Mutations in an antibody Fv modelled against a BrnT family toxin

The target was a BrnT family toxin from Rhodospirillales, or possibly one domain of it.

Target sequence: MTAPSGFEWDEKKRRTNLSKHGIDFYDIPKIFRYPRLDSEDHSHSESELRWKSLGYLDEQVIFFVYTMRGDRRRIITARPATRDETVLYYQRYLFDLRSK

Starting Fv, with the heavy chain (HC) and light chain (LC) each numbered sequentially: VH: EVKLEESGGGLVQPGGSMKLSCATSGFTFSRFSMDWVRQSPEKGLEWVAEIEMESQDGATYYAESVKGRFTISRDDSKRRVYLQMNTLRAEDTGIYYCTGYTSKYMGLQYWGQGTLVTVSA VL: DVVMTQTPLSLPVSLGNQASISCRSSQSLLLSGGVILLHWYLQKPGQSPKLLIYKLSNRFSGVPDRFSGSGSGTDFTLKISRVEAEDLGVYFCSQGLGYPLTFGSGTKLEIK

Computed backbone of the complex, before any changes:
Amino acid sequence: MTAPSGFEWDEKKRRTNLSKHGIDFYDIPKIFRYPRLDSEDHSHSESELRWKSLGYLDEQVIFFVYTMRGDRRRIITARPATRDETVLYYQRYLFDLRSK
Amino acid sequence: EVKLEESGGGLVQPGGSMKLSCATSGFTFSRFSMDWVRQSPEKGLEWVAEIEMESQDGATYYAESVKGRFTISRDDSKRRVYLQMNTLRAEDTGIYYCTGYTSKYMGLQYWGQGTLVTVSA
Amino acid sequence: DVVMTQTPLSLPVSLGNQASISCRSSQSLLLSGGVILLHWYLQKPGQSPKLLIYKLSNRFSGVPDRFSGSGSGTDFTLKISRVEAEDLGVYFCSQGLGYPLTFGSGTKLEIK
Repeated sequence: MTAPSGFEWDEKKRRTNLSKHGIDFYDIPKIFRYPRLDSEDHSHSESELRWKSLGYLDEQVIFFVYTMRGDRRRIITARPATRDETVLYYQRYLFDLRSK
Repeated sequence: EVKLEESGGGLVQPGGSMKLSCATSGFTFSRFSMDWVRQSPEKGLEWVAEIEMESQDGATYYAESVKGRFTISRDDSKRRVYLQMNTLRAEDTGIYYCTGYTSKYMGLQYWGQGTLVTVSA
Repeated sequence: DVVMTQTPLSLPVSLGNQASISCRSSQSLLLSGGVILLHWYLQKPGQSPKLLIYKLSNRFSGVPDRFSGSGSGTDFTLKISRVEAEDLGVYFCSQGLGYPLTFGSGTKLEIK
């Protein structure tokens, strides 16, 4: 089974990320159907540009990191958002939590 | 069944040290931020410390009254949370609860039964 | 720090009657996206606290629908539509906006 169009990842990292954080990279494309907070990750001194993203998945806010490989997004890591990250996300976007 | 079991409490003199442990089961530990909350008649419920999920990379947070004296840690392979308490004071006396949450709820979802810490000369 | 103030301190009610518990925060818990990070806990006699209501109005798993939460940015209410004997205990409100996490002083529900 291969990553959906527009996405790629290391399969070993996908398995360990799912085991460690409970987030499967196969679900990340669904986040792009909702508002996201994106920022450039300048913490690396190398020339690799990474993006940090907060998005909504399965009733919770998720943090994930990706880099661009051509037109594809290479997913590096994904985890549930922290308290501060979740607060930031909700400050920017309205959600109707009564639906679930 | 979700279980959180605190241990390691007891009587200790002021200035002493104590380490609390919390054994957990019945939920996916790696998805939880974990906290210690204490309770005393004088102060009611008082949040003490939190360690974010991803304990190897996660941040820790402390109440001002314990900062520099207490250290929270977690061992995800054993599904345990710890609270190292140094330089204990009488005002640290109380029942210490292990608790935790996920970002879905943001409220503290599961609580142990507590372990009593008494700091007295 | 966000101060949480509960009233009343003690609330005697007859079984079957409605109970209302107030909580006020020293600063708004309303996020501009519409989410309110206000939680309620119940501590039954001899037990630890348990989550009852999260994010203002959502009942945690297993909580009967006679419990409801409501409010606005700084004023919050927990209602129990028909008090039952198992509802006895101390109710705490709490804010989840930021550190330190803070709790109200509690409201003791007494069955008469």

Each reported effect rests on a predicted complex, so structures and outcomes alike were computed, not measured.

The first mutant, HC S30Q+R31L+K104Y, had far weaker predicted binding than the starting design, which served as the baseline. In CDR-H1, Ser30 had donated a hydrogen bond to the backbone of target Lys20, and Arg31 had rested against target Gly22. In CDR-H3, Lys104 had formed a salt bridge with target Glu59. The mutant could not be placed reliably on the target. Removing two positive side chains may have been costly, but no single mutation could be blamed.

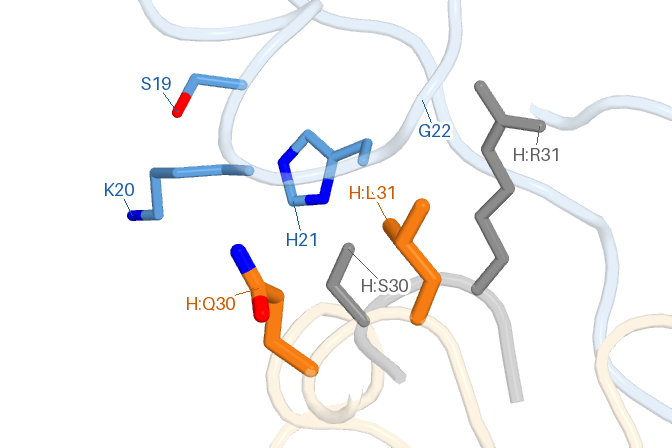
HC R31L and S30Q near target Ser19 to Gly22, with old side chains in gray, new ones in orange and target residues in blue. Each close-up shows one of several predicted models, with close polar atoms joined by dashes; some don't hold up in repeat predictions, and the text doesn't count them.

HC E50Y, in CDR-H2, left predicted affinity essentially unchanged. Glu50 had only grazed target Arg83, whereas the larger tyrosine lay against it. HC Ser33 and Glu52 gained hydrogen bonds to that arginine, and HC Asp35 gained a salt bridge. However, HC Met106 lost its packing with Arg83, LC Leu31 parted from target Val87, and LC Lys55 lost its hydrogen bond to target Tyr90. Gains and losses apparently cancelled, and the mutation was not kept.

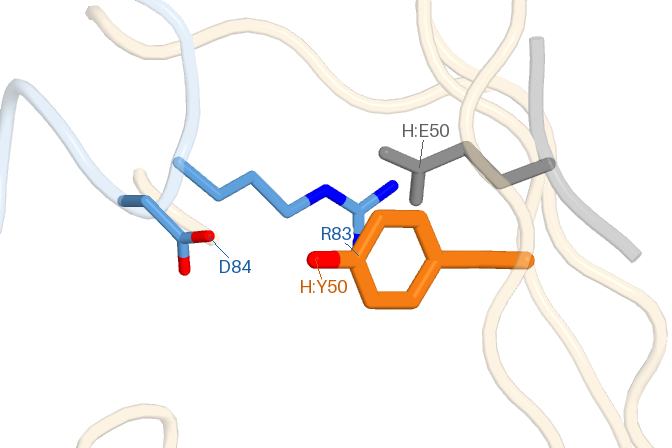
HC E50Y with target Arg83 and Asp84.

With HC S30V+E52R and LC L97P, the modelled interface deteriorated sharply. HC Glu52 had contacted target Thr82, and Leu97 in CDR-L3 had brushed target Arg83 and Val87. No dependable binding mode emerged. Valine lacks the hydroxyl with which HC Ser30 had reached target Lys20, a new arginine might repel target Arg83, and proline restricts a loop's backbone. Any of these could have contributed.

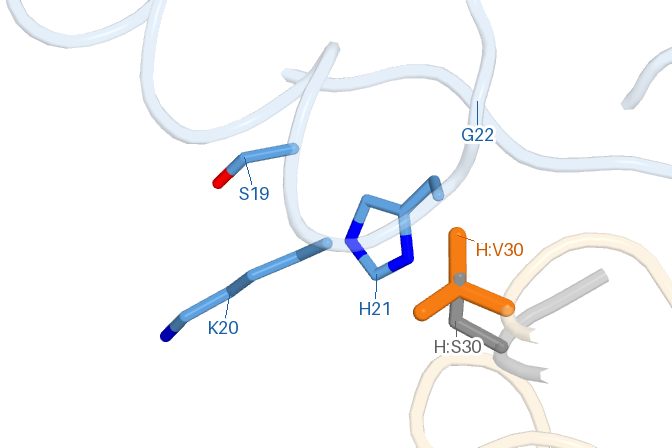
HC S30V beside target Ser19 to Gly22.

Combining HC E50S+S103L with LC G34P was computed to be strongly unfavorable. All three original residues had made only glancing contact: HC Glu50 with target Arg83, HC Ser103 with target Gln60, Val61, Ala81 and Thr86, and LC Gly34 with target Leu94. The mutant's placement was uncertain, and such light contacts did not explain the loss. Leucine may have crowded the CDR-H3 site, or proline may have distorted CDR-L1.

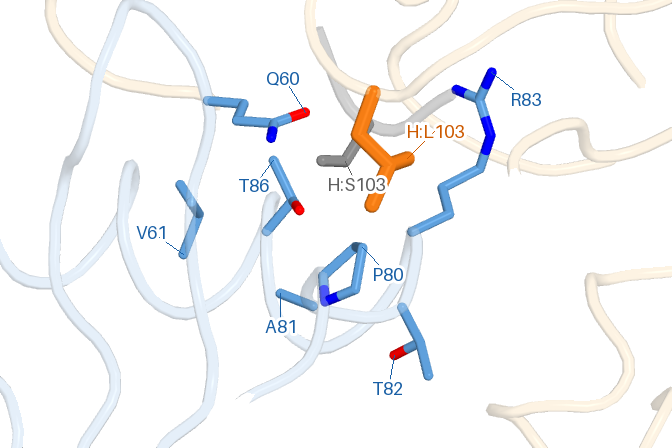
HC S103L among target Gln60, Val61, Pro80 to Arg83 and Thr86.

Predicted affinity decreased with HC Y101E. This CDR-H3 tyrosine had lain against target Arg83, and the glutamate mutant gave no trustworthy arrangement of the complex. Although an acid might seem a natural partner for arginine, the result suggested that the broad aromatic surface was more useful here than an opposite charge.

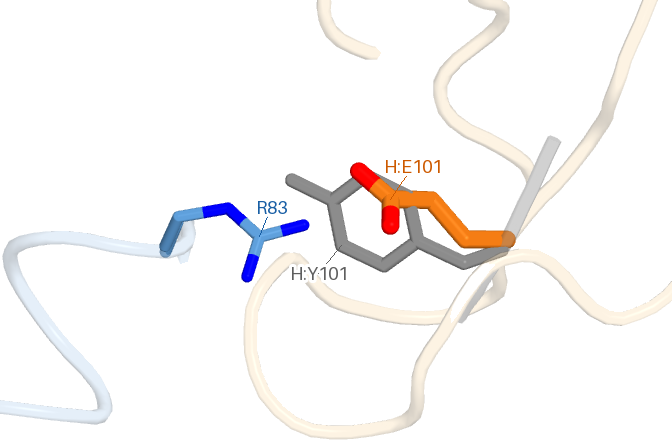
HC Y101E laid onto the earlier design's pose, next to target Arg83.

HC E52L+S55A made predicted binding stronger and became the new baseline. Both positions lie in CDR-H2. Leu52 retained the contact with target Thr82, offering a nonpolar surface that could suit the threonine methyl group. Ser55 had lacked a persistent partner, but Ala55 nestled against target His21 and Arg79 and hydrogen bonded to Arg79 through its backbone. HC Arg31 and Gln56 gained hydrogen bonds to the backbone of target Leu18 and Pro80, respectively, and HC Ser103 gained one to target Gln60. HC Tyr101 lost its packing with target Arg83, and LC Lys55 its bond to target Tyr90. A less polar loop seemed to settle closer to the target, although the two mutations could not be credited separately.

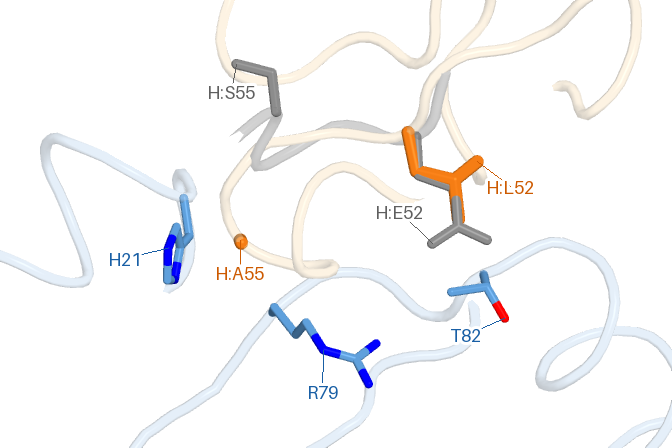
HC S55A and E52L with target His21, Arg79 and Thr82, the old binder laid onto the new pose.

Computed binding went down steeply for HC E50Y+S103W with LC S32A. In the new baseline, HC Glu50 had a salt bridge with target Arg83, and HC Ser103 a hydrogen bond with target Gln60. LC Ser32 bonded to the backbone of target Gln91 and touched Leu94. All three polar side chains were replaced, and no reliable complex resulted. Since E50Y had been tolerated earlier, albeit in another background, the bulky tryptophan was a plausible but unproven cause.

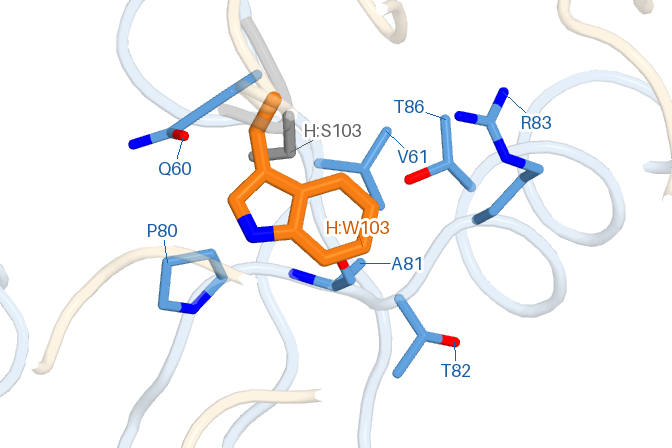
HC S103W laid onto the earlier design's pose, among target Gln60, Val61, Pro80 to Arg83 and Thr86.

The single mutation HC M106L greatly weakened predicted binding. Met106, in CDR-H3, had fitted against target Arg83 and Thr86 while its backbone hydrogen bonded to Arg83. The leucine mutant could not be positioned with any certainty. In this version of the Fv, a branched side chain may have fitted less readily than flexible methionine.

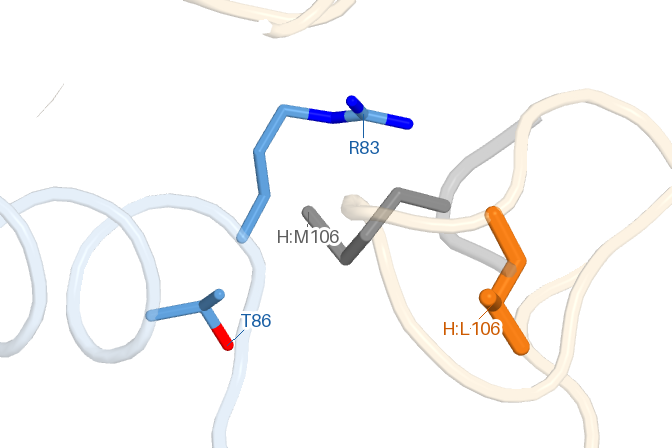
HC M106L laid onto the earlier design's pose, beside target Arg83 and Thr86.

The modelled interface improved with LC S32G, in CDR-L1. The serine's hydrogen bond to target Gln91 and its contact with Leu94 gave way to a backbone-to-backbone hydrogen bond between Gly32 and target Tyr90. The neighboring LC Gly33 gained a similar bond with target Phe95. Glycine's small size and conformational freedom probably let the loop approach the end of this target helix more closely. The mutation was carried into the baseline.

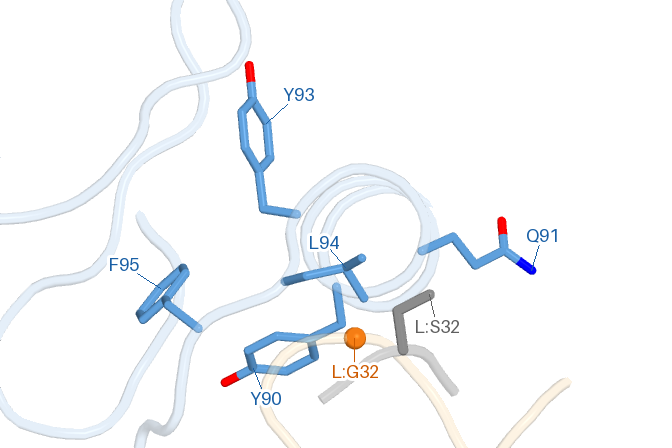
LC S32G with target Tyr90, Gln91 and Tyr93 to Phe95.

HC R31H made no appreciable difference to computed binding. Arg31 had hydrogen bonded to the backbone of target Leu18 and Ser19 and leaned on Gly22. The shorter histidine bonded to the backbone of Ser19 and Gly22 and sat against His21 and Gly22. Either side chain could apparently serve these exposed backbone groups, and arginine was retained.

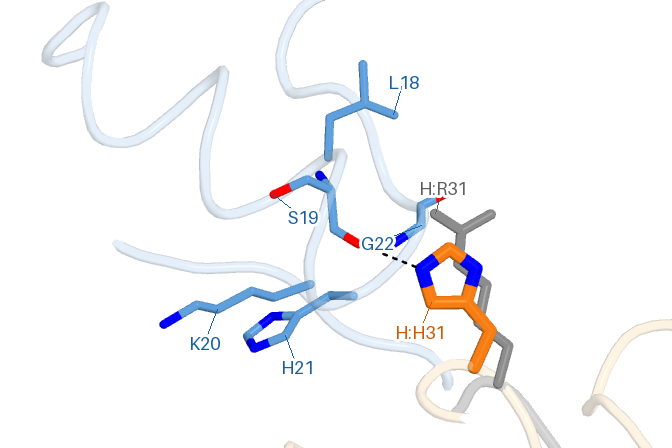
HC R31H beside target Leu18 to Gly22.

Pairing HC R31H with LC L97I also left predicted affinity about level. His31 again bonded to the backbone of target Ser19 and contacted His21 and Gly22. LC Leu97 had packed against target Val87, which isoleucine, branching nearer the backbone, only skimmed. That looser contact carried no evident cost, but neither mutation was adopted.

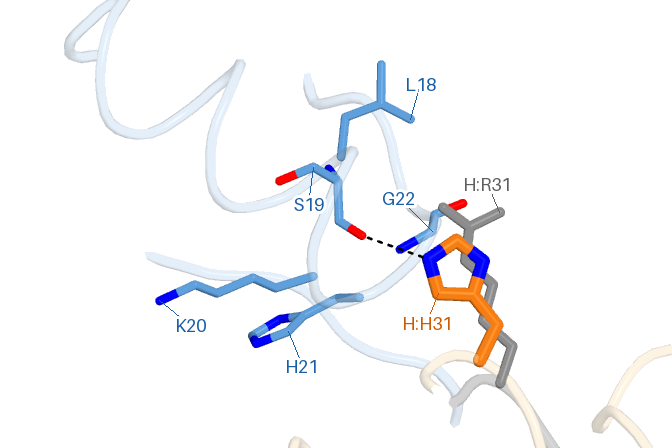
HC R31H, from the double mutant, beside target Leu18 to Gly22.

HC S30N+R31H with LC L97I was computed to be neutral. HC Ser30 had no stable partner in this baseline, whereas Asn30 hydrogen bonded to the backbone of target Lys20. His31 bonded to target Ser19 and Gly22, and Ile97 again only skimmed target Val87. LC Gly33 lost its backbone bond with target Phe95, perhaps offsetting the asparagine's gain. The baseline stood.

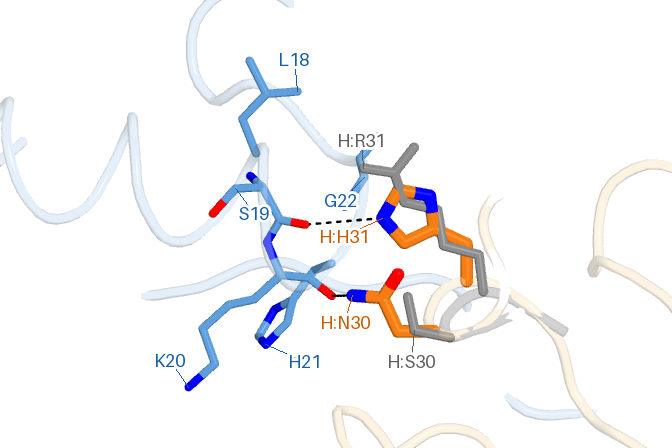
HC R31H and S30N with target Leu18 to Gly22.

Predicted affinity increased with HC M106L+L108F+Q109L, all in CDR-H3, and this mutant became the baseline. Leu106 kept the backbone hydrogen bond to target Arg83 but not the methionine's packing with Arg83 and Thr86, and HC Tyr101 lost a hydrogen bond to Arg83. Positions 108 and 109 had no lasting target contact before or after, so the contacts did not explain the gain. The new hydrophobic residues may have supported the loop in a shape that accommodated leucine. However, LC S32G had also been added since M106L was tested alone, so the source of the reversal remained unresolved.

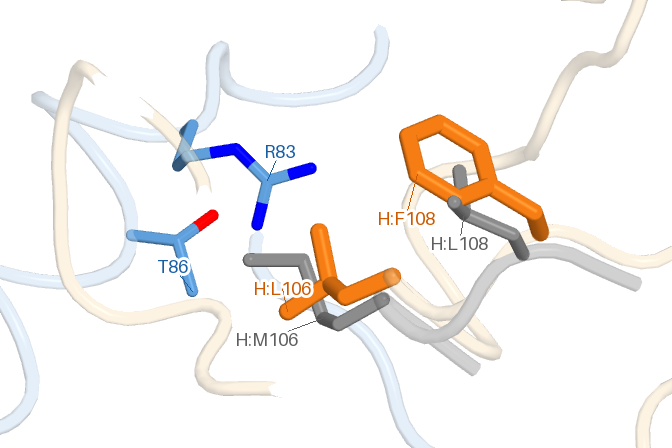
HC M106L and L108F, shown with target Arg83 and Thr86.

On this baseline, HC S30N+R31H with LC L97I again produced no clear change in predicted binding. HC Ser30 had grazed target Lys20, and Asn30 merely grazed Ser19 and Lys20, without the earlier hydrogen bond. His31 exchanged the arginine's bond to target Leu18 for one to Gly22, while Ile97 loosened the contact with target Val87. These conservative mutations were not kept.

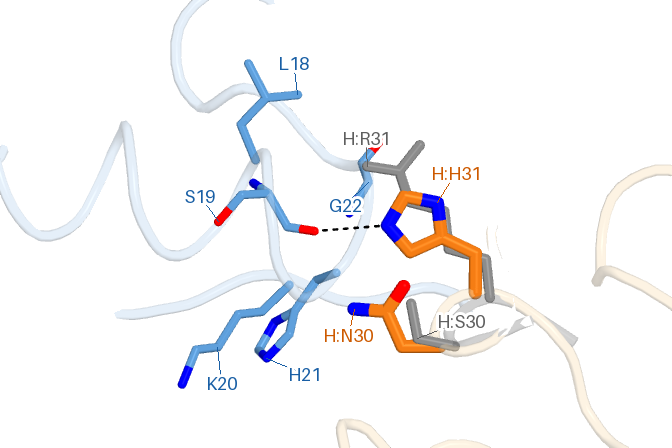
HC R31H and S30N alongside target Leu18 to Gly22.

HC K104R sent computed binding far below the baseline. Lys104 had lain against target Glu59, and the arginine mutant had no well-defined placement. Because the positive charge was preserved, the larger, flatter guanidinium group may have been the problem, although the contacts could not establish this.

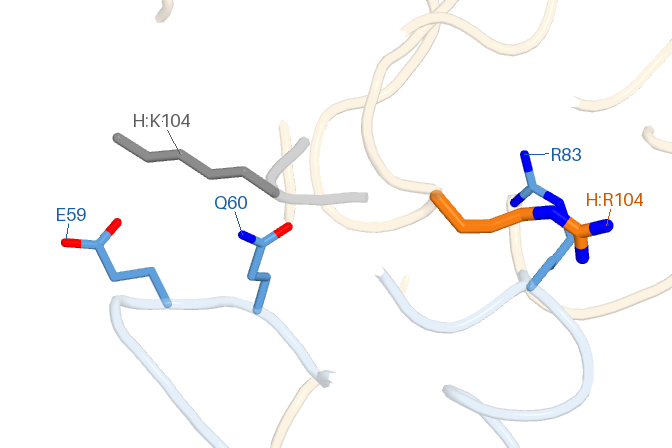
HC K104R laid onto the earlier design's pose, near target Glu59, Gln60 and Arg83.

The best design therefore carried HC E52L+S55A+M106L+L108F+Q109L and LC S32G. Its predicted binding was far stronger than at the start, though confidence in the modelled interface was only moderate.

Final sequence: VH: EVKLEESGGGLVQPGGSMKLSCATSGFTFSRFSMDWVRQSPEKGLEWVAEILMEAQDGATYYAESVKGRFTISRDDSKRRVYLQMNTLRAEDTGIYYCTGYTSKYLGFLYWGQGTLVTVSA VL: DVVMTQTPLSLPVSLGNQASISCRSSQSLLLGGGVILLHWYLQKPGQSPKLLIYKLSNRFSGVPDRFSGSGSGTDFTLKISRVEAEDLGVYFCSQGLGYPLTFGSGTKLEIK

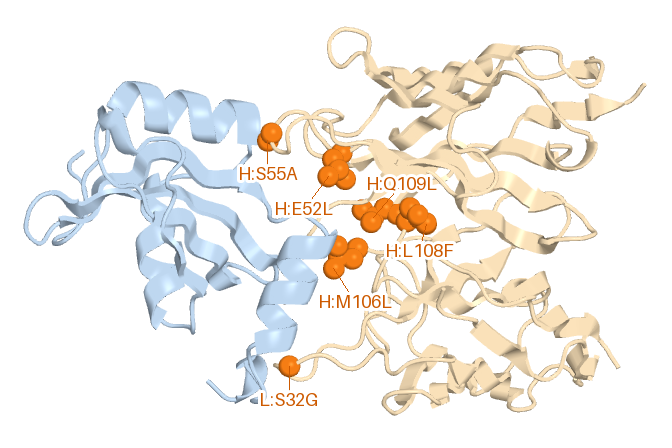
The whole final complex, with the target in pale blue, the binder in pale orange and side chains that differ from the start as orange spheres.

Overall, the predictions favored a binder that surrounded target Arg83 with aromatic and aliphatic side chains (HC Tyr101, LC Tyr99 and LC Leu101) and backbone hydrogen bonds (HC Leu106 and LC Gly96). In CDR-H2, they favored leucine at HC 52 against target Thr82 together with alanine at HC 55 against His21 and Arg79, while HC Gln56 bonded to the target backbone nearby. Target Val87 to Phe95 suited nonpolar LC Leu31 and Val35, with glycines at LC 32 and 33 for backbone pairing. Lysine at HC 104 faced target Glu59, and the small, polar HC Ser103 faced Gln60. HC 31 accepted either arginine or histidine as a partner for the target backbone around Ser19.

The predictions argued against glutamate at HC 101, arginine at HC 104, and leucine at HC 106 without its accompanying mutations. Bulky residues at HC 103 and prolines at LC 34 or 97 also merited caution, although they appeared only in unfavorable combinations and were never tested alone.